Substitutions in a minibinder modelled against a Chloroflexota octanoyltransferase

The binder covers a surface of this Chloroflexota octanoyltransferase made up of an exposed strand edge, loops rich in arginine and glycine, and a helical patch bearing basic side chains. The binder has 71 residues. All structures and binding effects described here come from computation, and none has been measured.

Target sequence: MLENNVIFQGDAQWLGEDIDYIAAWDFQQELHAKRSKQLIKDTLIFLTHSPIYTTGRRVNHDHILAELGAPLIETDRGGLITYHGPGQLTGYPIIDLKRLNLGPRRYVYVLETTLINTLIDYGIEAFRHEKLTGVWTTKGKIAAIGIKIANGITTHGFALNITTSLDAYAPIIACGIENGRTTSMNEFNATPSIIDVAHNFALKLGEELAIEWTWS

Starting binder sequence: MKEVKIKIGELIATIWKEGKSYFIQVRSEDGLDDLAIDESEDVFEVVKSIEDLDPNAPAEILKLAREAGIA

Predicted complex (target, then binder):
């Protein structure tokens, strides 16, 4: 939490389902540029992607175990290989961390905390792994986080498996542990609407960062 | 591409330059975890990002980056 008496205003937006990854990445860069010029407030965008595999920078392909059933794109975020597709809530906060006096580690911690608190509302106990970034459950990794910070402003963010097809993870090592498991809210018998989860996440992130979101 | 690394516990912080921008990336020593990539044209902003890991790390990595001709 920042200063007790200051609540900042931000904008939140649901972009839709089956969004092309490159189109959403271009949109993030547009928002980043505008935020850098202080032309917009801190902004959250939420979506699902058409099926795609992405890697962060400086990642070799040793984590690809078999032929991928969707395109593979190298991106400029932190993190290794992951999957995006239907049933997975993807959130991209475009936030000025300098204004919040947050470093990357604390910001990732805030994202993890927010995801954990969101999952509690659906009856799912989740936790941080001692050494691995992301959000975990007794059934495996349920959410992945990978970010980039440029001139103090974030891009990329998190992916939370709600009804995600877990077979999509079979050809990759996405959880940082060889033979580790990936899971979804559906494996806990929780299948809330993606938009409901996005609204809940935004509310909880706002509580952590002292930001009130206006949805458009 | 020229780069400099320091070890902070079980993490490796790497700094490098591309064009006008400095980059820092923190990765677990075994390469299985990756915290974030930070980029800025101001090298002091980039090295400050690892202060939370070790308060002496920014000065250490900056010194080595200067000795290597990166900064």
């Amino acid at each position: 939490m920042l200063e007790n008496n200051v609540i900042f205003q931000g904008d939140a937006q649901w972009l839709g389902e089956d969004i092309d990854y490159i189109a959403a990445w271009d949109f993030q860069q547009e928002l980043h540029a505008k935020r850098s010029k202080q032309l917009i407030k801190d902004t959250l965008i939420f979506l699902t992607h058409s099926p795609i595999y992405t890697t962060g920078r400086r990642v070799n392909h040793d984590h690809i175990l078999a032929e991928l059933g969707a395109p593979l794109i190298e991106t400029d975020r932190g993190g290794l290989i992951t999957y995006h597709g239907p049933g997975q809530l993807t959130g991209y906060p475009i936030i000025d961390l300098k204004r919040l006096n947050l470093g990357p580690r604390r910001y990732v911690y805030v994202l993890e905390t927010t995801l954990i608190n969101t999952l509690i509302d659906y009856g799912i106990e989740a936790f941080r792994h001692e050494k691995l970034t992301g959000v975990w459950t007794t059934k495996g990794k349920i959410a992945a986080i990978g970010i980039k910070i440029a001139n103090g402003i974030t891009t990329h963010g998190f992916a939370l498996n709600i009804t995600t097809s877990l077979d999509a993870y079979a050809p990759i090592i996405a959880c940082g542990i060889e033979n580790g498991r990936t899971t979804s809210m559906n494996e806990f018998n929780a299948t809330p609407s993606i938009i409901d989860v996005a609204h809940n996440f935004a509310l909880k992130l706002g509580e952590e960062l002292a930001i009130e979101w206006t949805w458009s | 591409m020229k780069e400099v690394k320091i070890k902070i516990g079980e993490l490796i912080a790497t700094i490098w330059k591309e064009g006008k921008s400095y980059f820092i990336q923190v990765r677990s020593e075994d390469g299985l975890d990756d915290l974030a990539i930070d980029e800025s044209e101001d090298v002091f902003e980039v090295v400050k990002s690892i202060e939370d890991l070790d308060p002496n790390a920014p000065a250490e990595i900056l010194k080595l980056a200067r000795e290597a001709g990166i900064a």

At the outset, binder strand 4 pairs with the target backbone at Ile149 and Asn151. The preceding binder loop lies against target Gly78, Gly79 and Thr133, while binder helix 1 meets target Lys98, Pro104 and Arg105.

The first candidate, D34R+I37Q, is predicted to weaken binding greatly relative to the starting design. Binder Arg34 hydrogen-bonds to the backbone of target Arg57 and Arg58, and binder Arg27 loses its bonds there. In strand 4, Gln37 gains a hydrogen bond to target Asp76 but gives up the isoleucine's packing against Arg57, Arg77 and Gly78. Added positive charge near these arginines, lost packing, or both may be responsible.

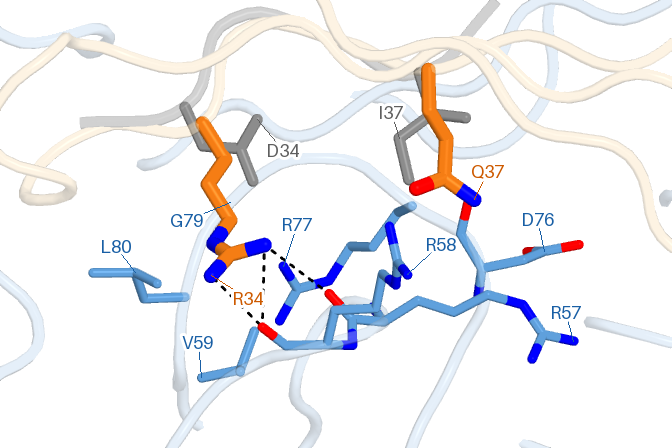
D34R+I37Q near target Arg57, Arg58, Asp76 and Gly79, with old side chains in gray, new ones in orange and target residues in blue. Only one of the repeated predictions is pictured each time, with dashes for its possible hydrogen bonds; the text counts only contacts that most of the models share.

With D38Y, predicted binding is stronger. This strand 4 position still packs against target Ile149, and the tyrosine adds a hydrogen bond to the Gly152 backbone. An aromatic ring with a polar tip probably suits this partly nonpolar spot better than a short carboxylate. The candidate becomes the best design so far.

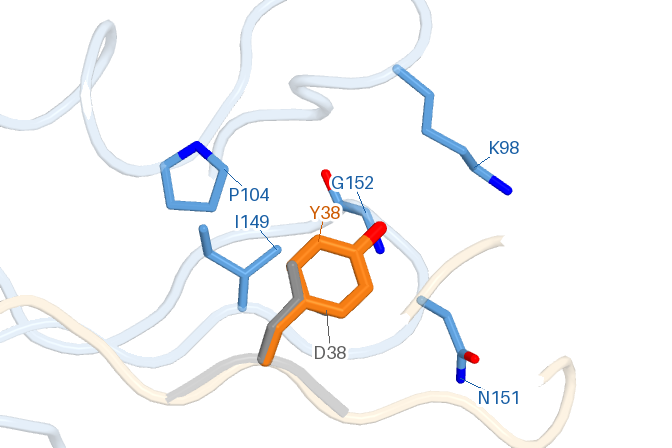
D38Y beside target Ile149, Asn151 and Gly152.

D34Y+E39D is predicted to be highly damaging. Binder Tyr34 spreads onto target Val59 and Leu80 but lacks the aspartate's hydrogen bond to Gly79, and binder Arg27 again loses its backbone bonds. In strand 4, Asp39 keeps the glutamate's contacts, including the salt bridge to target Lys148, so position 34 is the likelier cause.

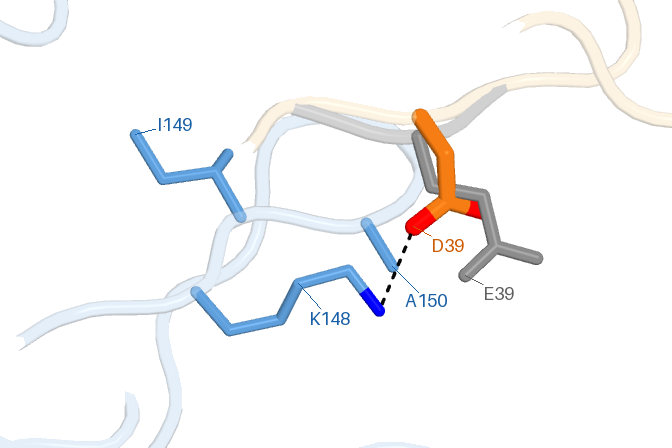
E39D beside target Lys148, Ile149 and Ala150.

For L32M+D34H+E39D, predicted binding is much weaker. Binder Met32 touches target Gly176 as the leucine did, and Asp39 retains its partners. Binder His34 reaches target Leu80 but loses the Gly78 packing and the Gly79 hydrogen bond, while binder Arg27 is once more unpaired. This suggests that the glycine loop accommodates a ring poorly.

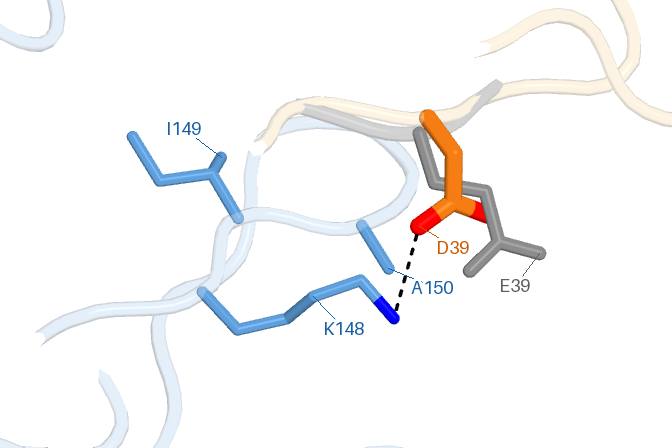
E39D with target Lys148, Ile149 and Ala150.

E18L+L53M is predicted to destabilize the complex. Binder Leu18, in strand 2, cannot form the glutamate's salt bridge to target Arg57 and has no lasting contact. In helix 1, Met53 still rests on target Arg105, leaving the missing charge pair as the more apparent explanation.

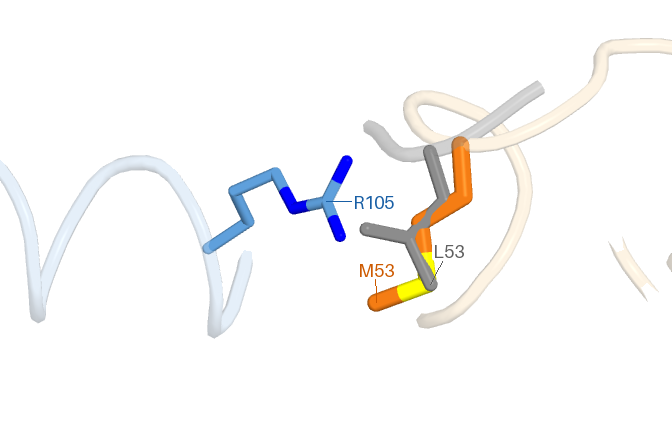
L53M against target Arg105.

Predicted binding is reduced by F23V+L32M+D34F. Binder Val23, in strand 3, packs against target Arg57, Met32 extends to target His63, and Phe34 covers target Val59 and Leu80. The extra packing apparently fails to make up for the hydrogen bonds lost from binder positions 34 and 27.

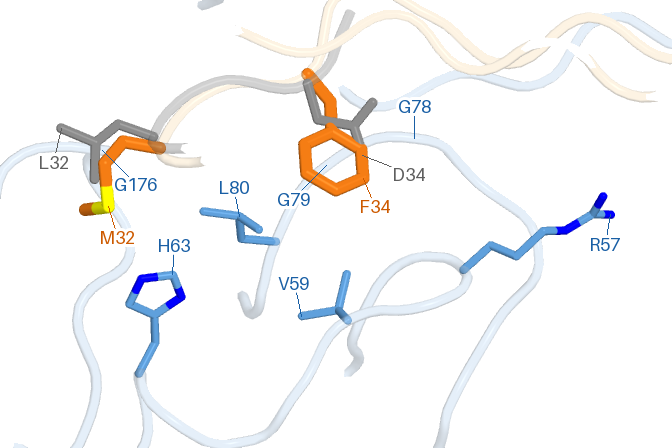
D34F and L32M near target Val59, His63, Gly79, Leu80 and Gly176.

D30N is predicted to be tolerated, with essentially no change in binding. Neither side chain at this binder loop position makes sustained contact with the target, which probably explains why removing the charge matters little. It is not carried forward.

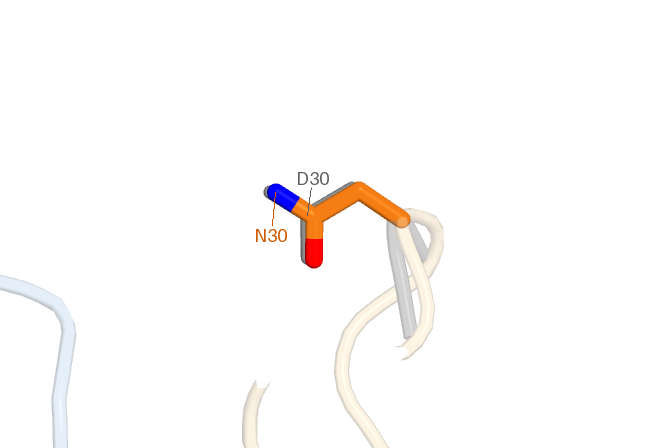
D30N, with no target residue close enough to be drawn.

E45D+L53F, both in helix 1, is predicted to strengthen binding. Binder Asp45 keeps the salt bridge to target Lys98 with less packing, and Phe53 takes over the leucine's contact with target Arg105, where a ring could stack against the guanidinium group. Binder Ile37 also gains a backbone hydrogen bond to target Ile147. Neither substitution can be credited alone, and both join D38Y in the best design so far.

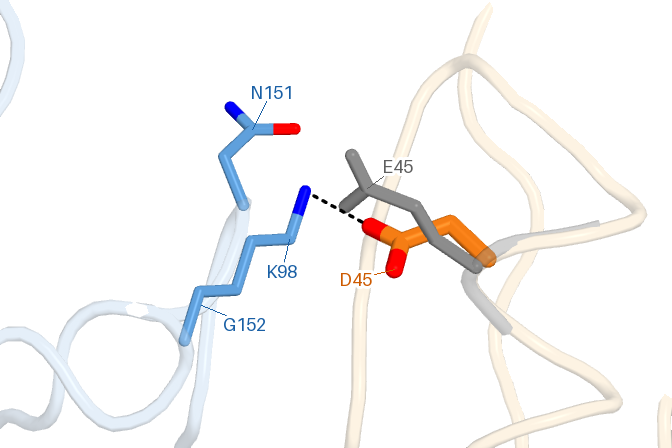
E45D near target Lys98, Asn151 and Gly152.

R27L+D33Y leaves predicted binding about unchanged. Binder Leu27, in strand 3, loses the arginine's hydrogen bonds to target Arg57 and Arg58, and loop residue Tyr33 loses the aspartate's bonds to target Thr133. New packing by binder Leu32 on target Leu132, and by binder Leu35 on target Val108 and Thr133, may compensate. The Arg27 bonds thus appear dispensable and may not explain the earlier declines. The pair is not retained.

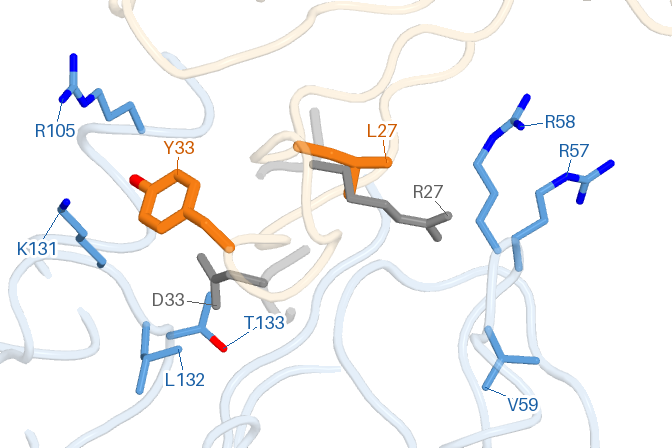
R27L+D33Y near target Arg57, Arg58, Leu132 and Thr133.

E18M+D34L+E39F is predicted to destabilize the complex severely. No reliable binding arrangement emerges, so the new contacts are unknown. The replaced binder carboxylates had engaged target Arg57, Gly79 and Lys148, respectively, and hydrophobic side chains cannot reproduce those polar interactions.

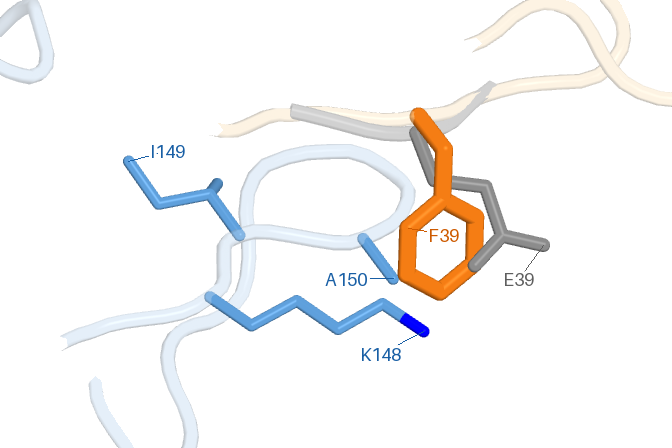
E39F beside target Lys148, Ile149 and Ala150, with the variant laid onto the earlier design's pose.

With D34E+E39D, predicted binding is weaker. Both binder residues keep their charge and their partners, including the hydrogen bond to target Gly79 and the salt bridge to target Lys148. The contacts do not explain the decline, though side-chain length may matter at either position.

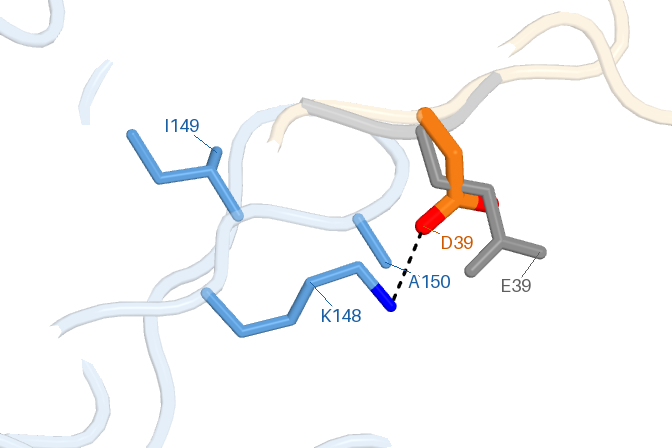
E39D next to target Lys148, Ile149 and Ala150.

S28Y is predicted to be damaging. The strand 3 serine has no persistent target contact, whereas the tyrosine reaches target Lys131. Meanwhile, binder Arg27 loses its backbone bonds and binder Ile37 loses its bond to target Ile147, suggesting that the added bulk shifts the binder's seating.

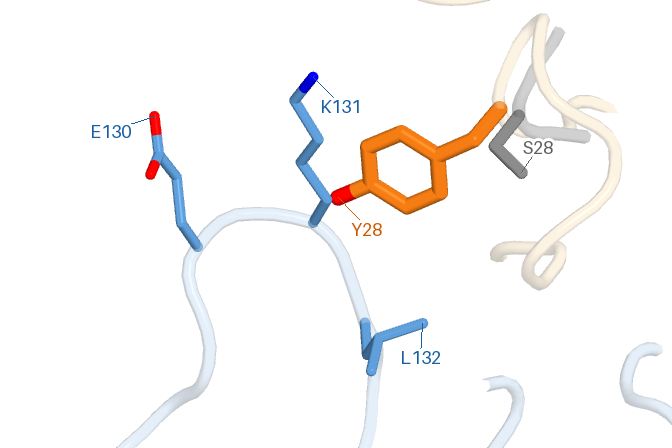
S28Y near target Glu130, Lys131 and Leu132.

For F23M+A36K+D52E, predicted binding is sharply reduced. Binder position 23 remains peripheral, and Glu52 in helix 1 preserves the aspartate's contacts with target Gly103, Arg105 and Arg106. In strand 4, Lys36 adds target Pro104 to the alanine's contact with Ile147, while binder Ile37 loses its bond to Ile147. Placing a charge between these nonpolar residues is a plausible cost.

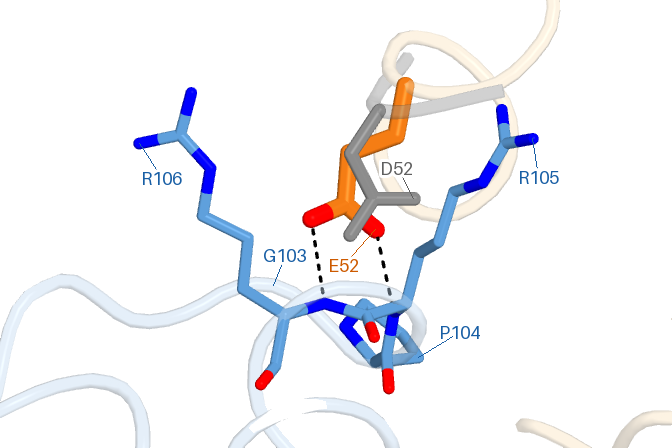
D52E with target Gly103, Pro104, Arg105 and Arg106.

L11F+A36F+D52E is predicted to be advantageous. Binder Phe36 extends beyond target Ile147 to Pro104 and Ile149, Phe11 in strand 2 only grazes target Arg105, and Glu52 keeps the aspartate's contacts. The gain comes despite losing the bond from binder Ile37 to target Ile147 and the salt bridge from binder Glu10 to target Lys131. Since the preceding candidate also carries D52E, hydrophobic filling by Phe36 is a likely contributor, though it is not tested alone. All three substitutions enter the best design so far.

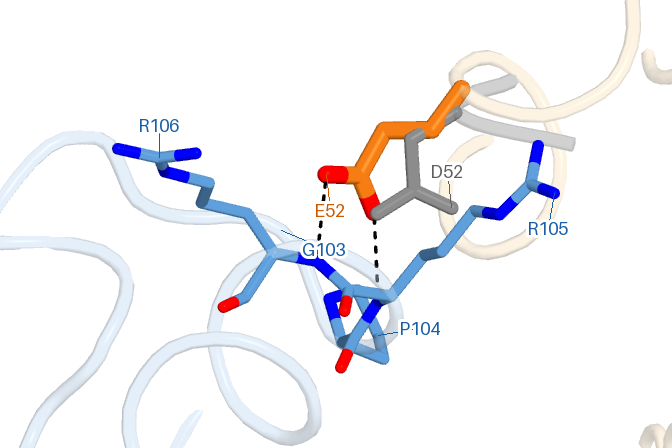
D52E beside target Gly103, Pro104, Arg105 and Arg106.

D34G+F36Y+E52P is predicted to weaken binding markedly. Binder Tyr36 retains the phenylalanine's partners, but Gly34 gives up the hydrogen bond to target Gly79 and most of its packing. Binder Pro52 loses the bonds to the backbone of target Arg105 and Arg106 and may also distort helix 1. These losses offer a likelier explanation than the added hydroxyl.

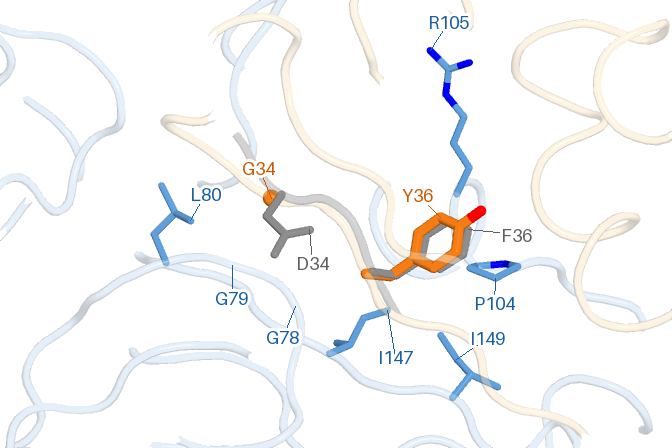
F36Y and D34G near target Gly78, Gly79, Pro104, Ile147 and Ile149.

The best design overall carries L11F+A36F+D38Y+E45D+D52E+L53F. Its modelled interface is confident, and its predicted binding is much stronger than that of the starting design.

Final binder sequence: MKEVKIKIGEFIATIWKEGKSYFIQVRSEDGLDDLFIYESEDVFDVVKSIEEFDPNAPAEILKLAREAGIA

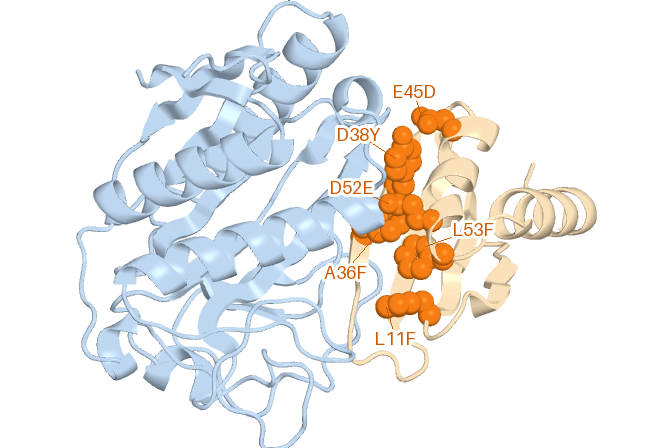
The final complex, with the target in pale blue, the binder in pale orange and side chains that differ from the start as orange spheres.

The predictions favor a binder whose strand 4 pairs with the target backbone through Ile37 and Glu39, with Phe36 and Tyr38 covering target Pro104 and Ile149 and the tyrosine bonding to Gly152. Around this core, they favor acidic binder residues at 18, 39 and 45, facing target Arg57, Lys148 and Lys98. The target's Arg105 region appears to suit a carboxylate at binder position 52 and an aromatic ring at 53.

Binder Asp34 is best kept against target Gly78 and Gly79: every candidate replacing it has weaker predicted binding, although each also carries other substitutions. Binder position 30, and positions 27 and 33 together, appear more permissive. The predictions argue against tyrosine at 28 and, less directly, against lysine at 36, proline at 52, a polar residue at 37, and trading the charge pairs for hydrophobic side chains.